# Designing a nanobody against a DUF2007 domain-containing protein

The target is a bacterial DUF2007 domain-containing protein.

Target sequence: MPLAMVREYSTRIDADVARLALEAEGIPAVLFDAGVSSLGLGPIASARLMVDESDVDRAKKILDGATA

Starting nanobody, numbered sequentially along the chain: EVQLLESGGGLVQPGGSLRLSCAASGFTVSNYFMSWVRQAPGKGPEWVSGINAIGGRTYYARSVKGRFTISRDNSKNTLYLQMNSLRAEDTAVYYCARLGTESEYYYGGRYELYRGQGTLVTVSS

Here is the predicted structure of the unmutated complex.
């Protein structure tokens, strides 16, 4: 089952809230770590929000806010 | 402009209750998945509870389920967290949060939450 990235978030907690928003609408989602980079400021961990490829468009609409 | 203003924090004894409020402006809370996130001193942030836009279904972290209740009042554009049976481990700064959209909030190719300044809850005897 191919996964595709919906969005990348600056921190794990930001991504986790987005994942929960999708799960609340019946879209299974997982987080992949996007890697860590550092320029002497400590690690900045980002996370990629992944869903089934077929759910990407619907997921983006949900994350941008519900509309009637 | 999107703003979130948390209030209602304070000092309370274990077993006590508090109700947090989050006044929102610049958007309609019922159009978004809204969350409470907390950060204890010296620790990373932790998701606490959420309420979805359509239907208003509520979701809770295992550590607070049965004790905390999230709600909203759409006429006041305000999110609430009723906290009962408080424990010392609930001590934290509490933030309400909304997801940033593609058109609103985009930081270095990455998305972030909107959150306010937070309100401090201290649970101590």
């Amino acid at each position: 089952m191919p996964l595709a990235m919906v969005r990348e978030y600056s921190t794990r907690i930001d991504a986790d809230v987005a994942r929960l928003a999708l799960e609340a609408e019946g879209i299974p989602a997982v987080l992949f770590d996007a890697g860590v980079s550092s320029l002497g400021l400590g690690p900045i961990a980002s996370a990629r929000l992944m869903v089934d490829e077929s759910d990407v468009d619907r997921a983006k609409k949900i994350l941008d806010g519900a509309t009637a | 402009e999107v703003q979130l203003l948390e209030s209602g924090g304070g000092l309370v004894q274990p077993g006590g209750s508090l109700r947090l409020s989050c006044a929102a402006s610049g958007f309609t809370v019922s159009n978004y998945f809204m969350s409470w996130v907390r950060q204890a001193p010296g620790k990373g942030p932790e998701w606490v509870s959420g309420i979805n836009a359509i239907g208003g279904r509520t979701y809770y972290a295992r550590s607070v389920k049965g004790r905390f209740t999230i709600s909203r009042d759409n006429s006041k554009n305000t999110l609430y967290l009723q906290m009962n049976s408080l424990r010392a481990e609930d001590t934290a700064v509490y933030y309400c949060a909304r997801l940033g959209t593609e058109s609103e909030y985009y930081y270095g190719g990455r998305y972030e939450l909107y959150r306010g300044q937070g309100t401090l809850v201290t649970v101590s005897s």

Every structure and binding outcome here is computed by a model, not measured.

Variant 1. The binder with Tyr107Phe, Glu112Pro and Leu113Lys, all in CDR3, is a weaker predicted hit than the starting design. Originally, binder Glu112 hydrogen bonds to target Ser10, Leu113 rests against target Asp14 and Val17, and Tyr107 has no lasting contact. The model cannot place the variant with confidence. Proline removes a hydrogen-bonding side chain and lysine brings charge toward a nonpolar valine, so either could be responsible. The starting design stays.

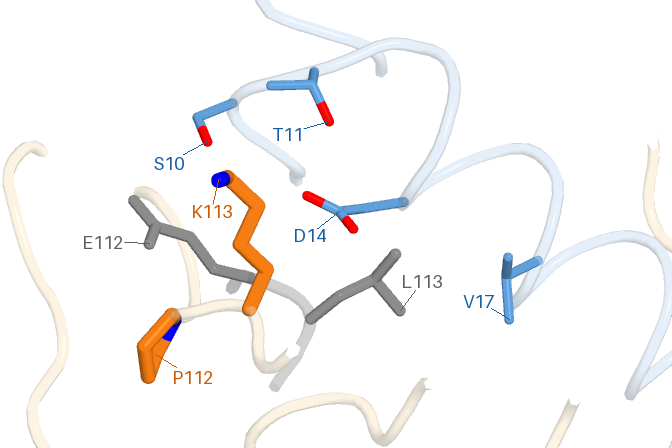
Leu113Lys and Glu112Pro, with old side chains in gray, new ones in orange, and target Ser10, Thr11, Asp14 and Val17 in blue. Here and below, any dashes link polar atoms that lie close in one sampled model; the text goes by what most predictions agree on, which may be fewer bonds.

Variant 2. According to the model, Asn31Met in CDR1 with Leu99Arg and Leu113Arg in CDR3 likely diminishes binding greatly. Binder Asn31 starts with a backbone hydrogen bond to target Ala66, while the leucines cover a target helix at Asp14, Val17 and Ala18. No reliable complex emerges after the change. Long, charged arginines are plausibly a poor match for the nonpolar surface around target Val17.

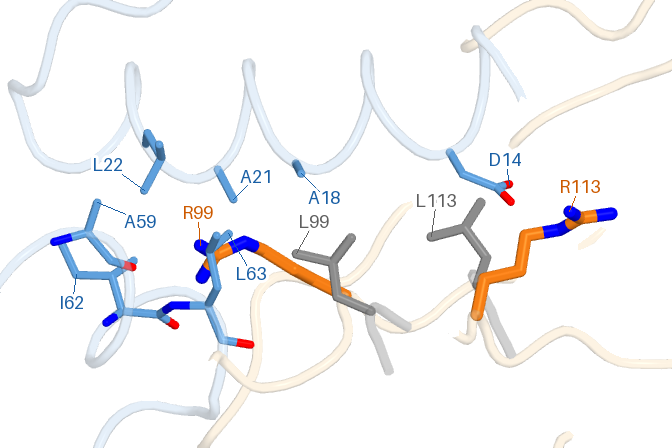
Leu99Arg and Leu113Arg, overlaid on the earlier design's pose, with target residues including Asp14, Ala18, Ala21 and Leu63.

Variant 3. Computationally, the binder carrying Tyr59Met in CDR2 with Tyr111Glu and Glu112Asp in CDR3 binds less favorably than the starting design. Before the change, binder Tyr59 hydrogen bonds to the backbone of target Ala24, and Glu112 to target Ser10. Binder Tyr111 lies against target Arg7 and Tyr9, pairing its backbone with target Glu8 and Ser10. The variant's placement is uncertain. Trading a ring for an acid near target Glu8 may hurt, but that substitution is not isolated.

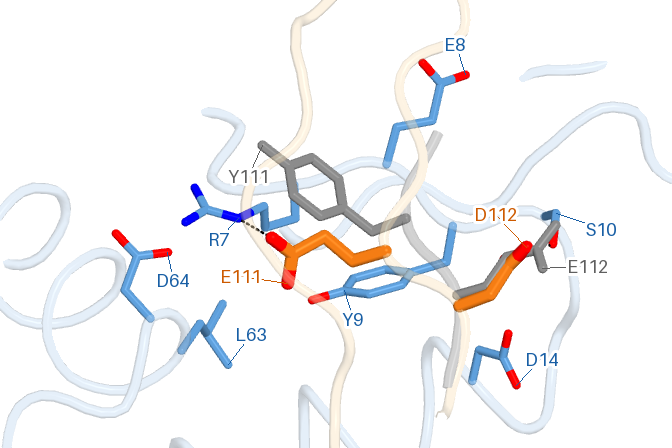
Tyr111Glu and Glu112Asp with target residues including Arg7, Glu8, Tyr9, Ser10 and Asp14.

Variant 4. For Glu102Ala in CDR3, the predicted effect on binding is favorable. The backbone of binder Glu102 hydrogen bonds to target Asp64, with their negative side chains close together. Alanine keeps the backbone bond and removes the charge, so the gain probably comes from relieved repulsion. This becomes the best design so far.

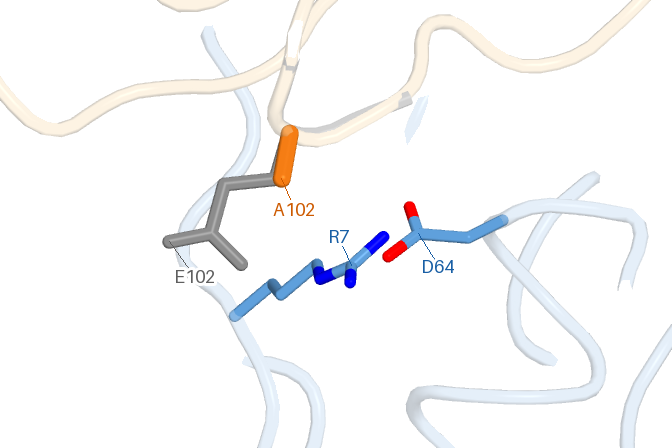
Glu102Ala with target Arg7 and Asp64.

Variant 5. The binder with Asn52Met in CDR2 and Tyr111Trp and Leu113Glu in CDR3 is a much weaker predicted hit than the best design so far. In that design, binder Asn52 hydrogen bonds to target Glu25, Tyr111 lies along target Arg7 and Tyr9, and Leu113 meets target Asp14 and Val17. The variant has no dependable pose. Methionine is unlikely to replace the hydrogen bond, tryptophan needs more room, and glutamate could repel target Asp14. Any of these may contribute.

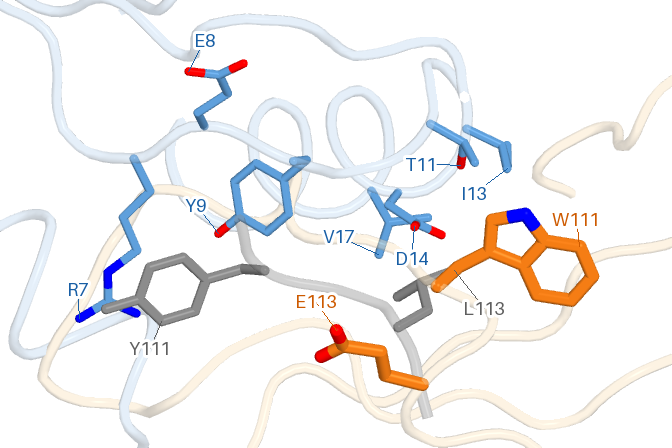
Tyr111Trp and Leu113Glu, overlaid on the earlier design's pose, with target residues including Arg7, Tyr9, Asp14 and Val17.

Variant 6. From what the model says, Glu112Asp alone in CDR3 likely has little effect on binding. The shorter acid keeps the contacts with target Ser10 and adds a hydrogen bond to its backbone, but also presses close to the like charge of target Asp14. Elsewhere, binder Asn31 regains its backbone bond to target Ala66, while binder Ile54 leaves target Thr67 and binder Arg110 loses its salt bridge and packing with target Glu8. Gains and losses may cancel, and the variant is not kept.

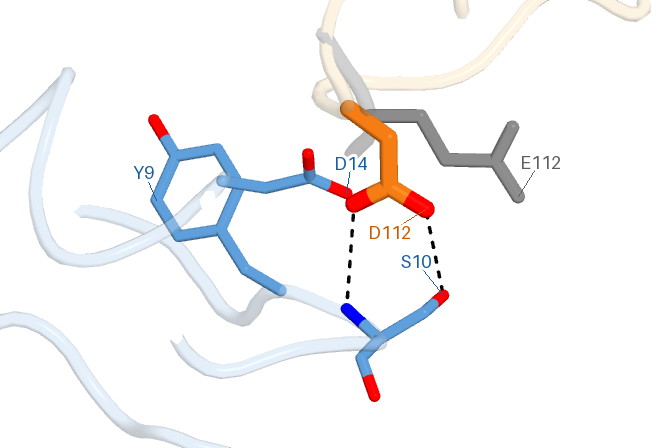
Glu112Asp with target Tyr9, Ser10 and Asp14.

Variant 7. Computationally, the binder carrying Tyr32Asn in CDR1 with Gly100Leu and Gly109Tyr in CDR3 binds far less favorably than the best design so far. Binder Tyr32 normally leans on target Gly65, while Gly100 only grazes target Arg7 and Leu63, and Gly109 brushes target Glu8. The model finds no convincing arrangement for the variant. Losing the ring may cost packing, and replacing small, flexible glycines could crowd or reshape CDR3.

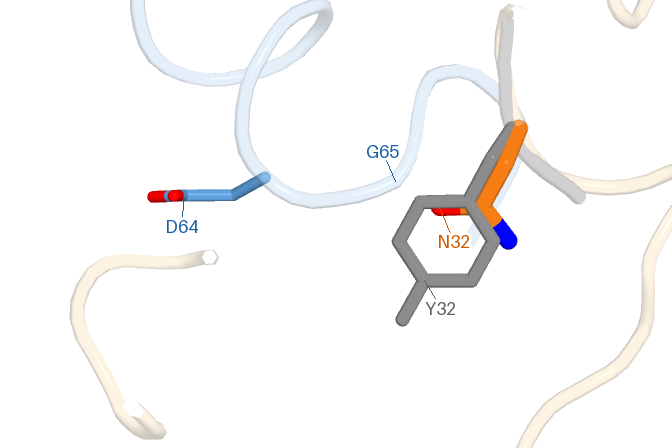
Tyr32Asn with target Asp64 and Gly65.

Variant 8. For Ser35Phe in CDR1, Ile54Leu in CDR2 and Tyr111Thr in CDR3, the binding prediction is strongly unfavorable. Beforehand, binder Ser35 just reaches target Val17, Ile54 touches target Thr67, and Tyr111 covers target Arg7 and Tyr9. The new contacts cannot be read with confidence. Phenylalanine may be too large for the serine's space, and threonine too small to stand in for an aromatic ring.

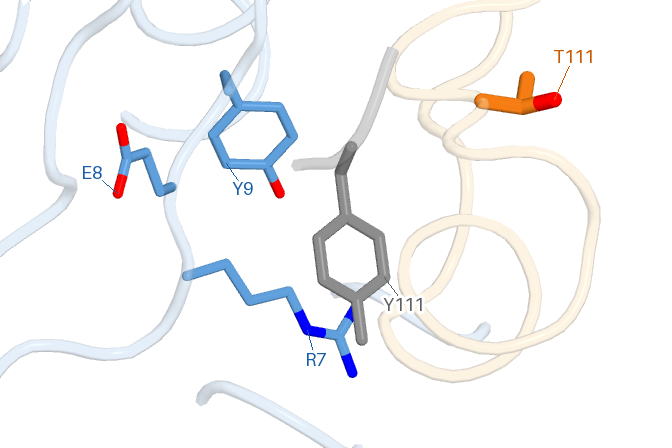
Tyr111Thr, overlaid on the earlier design's pose, with target Arg7, Glu8 and Tyr9.

Variant 9. The binder with Asn52Lys and Ile54Arg in CDR2 and Tyr111Phe in CDR3 is a stronger predicted hit than the best design so far. Binder Lys52 turns a hydrogen bond with target Glu25 into a salt bridge and also rests on target Ala24. Binder Phe111 preserves the tyrosine's packing and backbone bonds, suggesting that the hydroxyl is dispensable. Binder Arg54 only skims target Gly65 and Thr67, where isoleucine had packed against the threonine, and binder Tyr59 loses its hydrogen bond to target Ala24. The new charge pair is a plausible source of the gain, though no single substitution can be credited. All three are carried forward.

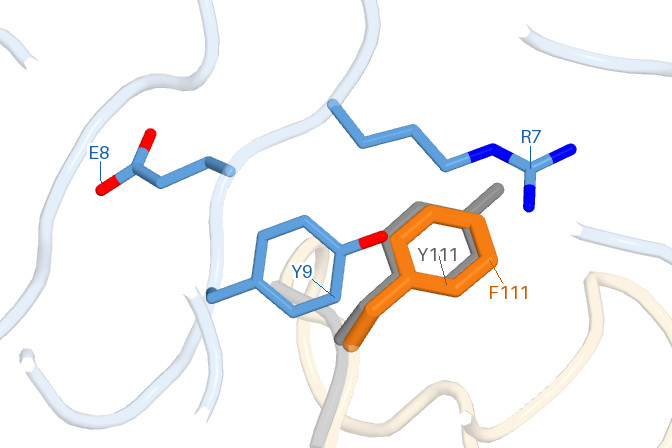
Tyr111Phe with target Arg7, Glu8 and Tyr9.

Variant 10. According to the model, combining Tyr107Ser, Arg110Lys and Glu112Asp in CDR3 likely enhances binding. Binder position 107 has no stable contact before or after. Binder Lys110 gives up arginine's contacts with target Glu8, Ser10 and Ser46, including the salt bridge, and Phe111 loses its backbone bonds to target Glu8 and Ser10. In return, binder Asp112 adds a bond to the backbone of target Ser10, though it again sits near the charge of target Asp14. Binder Leu113 gains a backbone bond to that aspartate, and Lys52 settles against target Glu25. Since Glu112Asp alone was neutral earlier, the benefit may depend on the surrounding substitutions, but the contacts do not fully explain it. All three are kept.

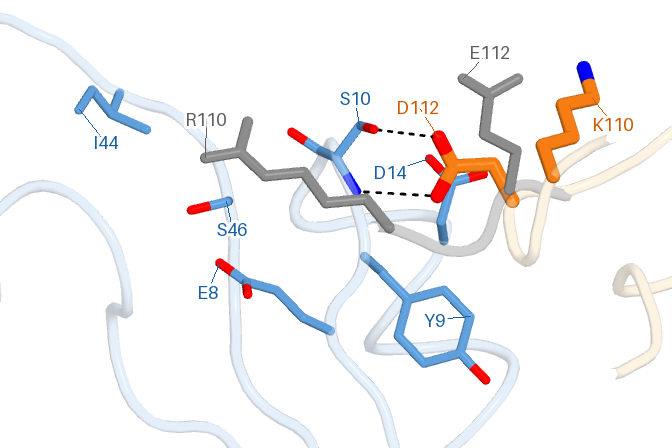
Glu112Asp and Arg110Lys with target residues including Glu8, Ser10, Asp14 and Ser46.

Variant 11. Computationally, the binder carrying Phe33Tyr in CDR1 binds far less favorably than the best design so far. Binder Phe33 spans a nonpolar helix face made of target Val17, Leu20, Ala21 and Ala24. Tyrosine retains only Val17 and Ala21, and the binder's framework Trp47 also loses touch with target Val17. The only chemical difference is a hydroxyl, which probably fits poorly on this greasy patch and displaces the ring.

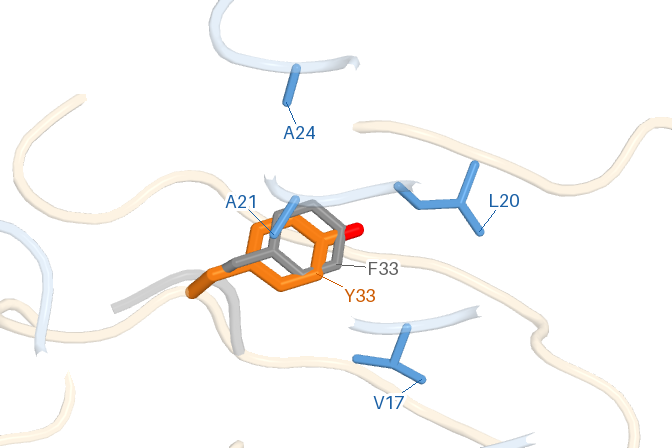
Phe33Tyr with target Val17, Leu20, Ala21 and Ala24.

Variant 12. For Tyr32Lys in CDR1 with Thr101Tyr and Ala102Asn in CDR3, the predicted effect on binding is strongly unfavorable. Binder Tyr32 covers target Asp64 and Gly65, whereas lysine scarcely reaches the glycine. Binder position 101 still meets target Asp64, but Asn102 loses the backbone bond that alanine made to it. Binder Trp47, Lys52 and Arg54 also lose contacts with target Val17, Glu25 and Gly65, respectively. Disturbing this edge may therefore shift the wider interface.

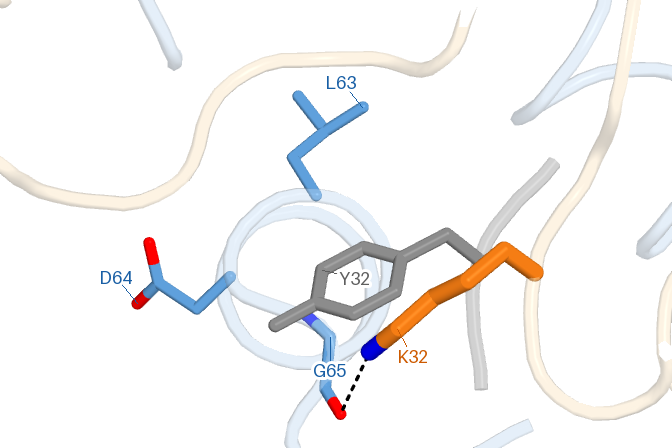
Tyr32Lys with target Leu63, Asp64 and Gly65.

Variant 13. The binder with Phe33Tyr in CDR1, Arg54Ile in CDR2 and Thr101Val in CDR3 is a much weaker predicted hit than the best design so far. In that design, binder Phe33 covers the nonpolar helix face, Arg54 now hydrogen bonds to the backbone of target Gly65, and Thr101 touches target Asp64. The variant yields no trustworthy pose. Phe33Tyr was damaging alone and could account for much of the loss, while isoleucine also lacks arginine's hydrogen-bonding side chain.

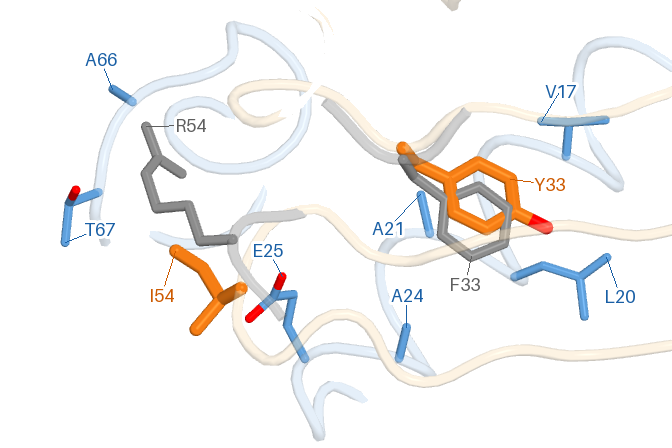
Phe33Tyr and Arg54Ile, overlaid on the earlier design's pose, with target residues including Val17, Leu20, Ala24, Ala66 and Thr67.

Variant 14. From what the model says, Phe33Val in CDR1 likely diminishes binding sharply. The binder's phenylalanine reaches across target Val17, Leu20, Ala21 and Ala24, but with valine the model cannot settle on a complex. Valine is nonpolar too, so hydrophobicity alone seems insufficient. This surface probably needs the ring's breadth as well.

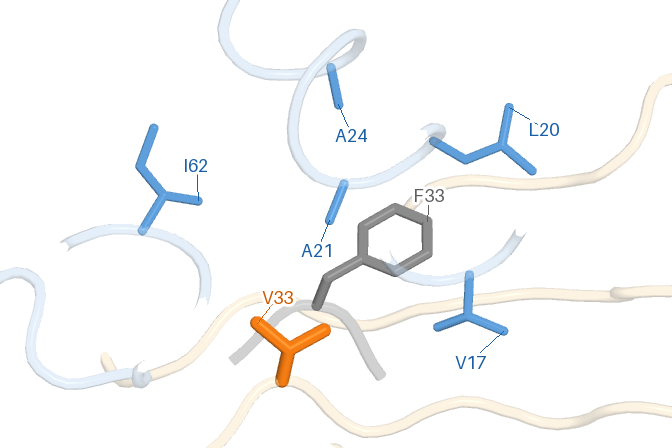
Phe33Val with target Val17, Leu20, Ala21, Ala24 and Ile62.

Variant 15. Computationally, the binder carrying Phe111Tyr, which restores the original CDR3 residue, binds comparably to the best design so far. Either ring lies against target Arg7 and Tyr9. In contrast to binder position 33, this site appears indifferent to a hydroxyl. Phenylalanine stays.

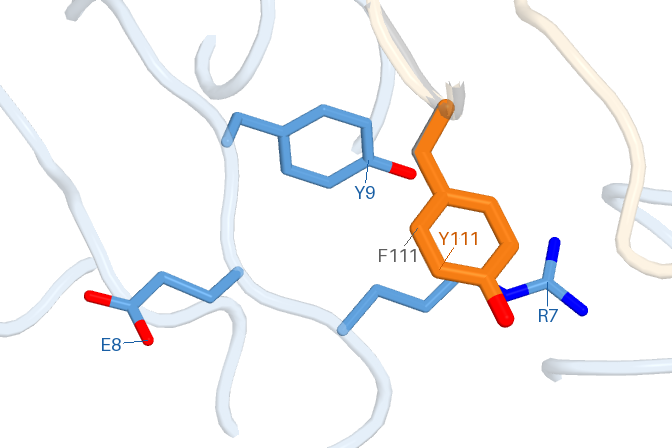
Phe111Tyr with target Arg7, Glu8 and Tyr9.

Variant 16. For Arg54Ser in CDR2, the binding prediction is unfavorable. Binder Arg54 hydrogen bonds to the backbone of target Gly65, while serine makes no persistent contact, presumably because it is too short. Binder Lys52 gains a bond to the backbone of target Ala24, which apparently does not compensate. Arginine is retained.

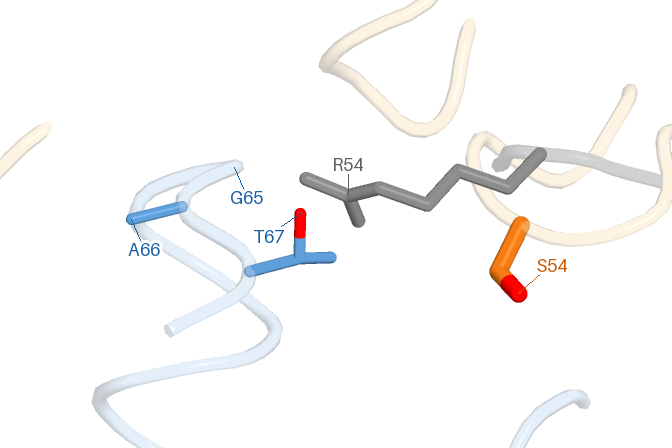
Arg54Ser with target Gly65, Ala66 and Thr67.

The best design overall is variant 10, which carries Asn52Lys, Ile54Arg, Glu102Ala, Tyr107Ser, Arg110Lys, Tyr111Phe and Glu112Asp. It is predicted to bind far better than the starting nanobody, and its modelled interface is confident.

Final sequence: EVQLLESGGGLVQPGGSLRLSCAASGFTVSNYFMSWVRQAPGKGPEWVSGIKARGGRTYYARSVKGRFTISRDNSKNTLYLQMNSLRAEDTAVYYCARLGTASEYYSGGKFDLYRGQGTLVTVSS

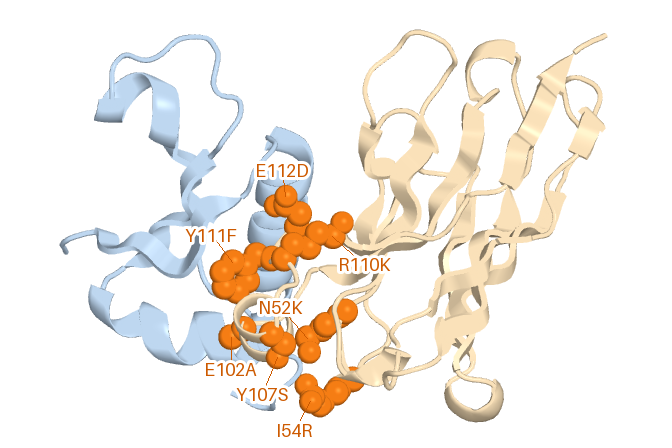
The whole final complex, with the target in pale blue, the binder in pale orange and side chains that differ from the start as orange spheres.

The predictions favor a binder that covers the target's helix from Ile13 to Ala24 with nonpolar side chains. Binder Phe33 is the clearest requirement, since both a more polar ring and a smaller side chain fare much worse. Around it, binder Leu99, Leu113 and Tyr59 join framework Val37, Pro45 and Trp47 on the same helix. Binder position 111 suits an aromatic ring against target Arg7 and Tyr9, with phenylalanine and tyrosine about equal.

At the edges, the predictions favor complementary charge and hydrogen bonds involving the backbone. Binder Lys52 pairs with target Glu25, and the long Arg54 reaches target Gly65. Binder Tyr32 and Thr101 rest against target Asp64, where a small, neutral Ala102 does better than an acid. Binder Asp112 holds target Ser10, although it improves the prediction only as part of a combination.

The single substitutions argue against replacing binder Phe33 with tyrosine or valine, shortening Arg54 to serine or leaving a negative charge at position 102. With less certainty, because they were only tried in groups, the predictions also discourage charged residues at binder positions 99 and 113, loss of the rings at 32 and 111, and bulky replacements for Ser35, Gly100 and Gly109.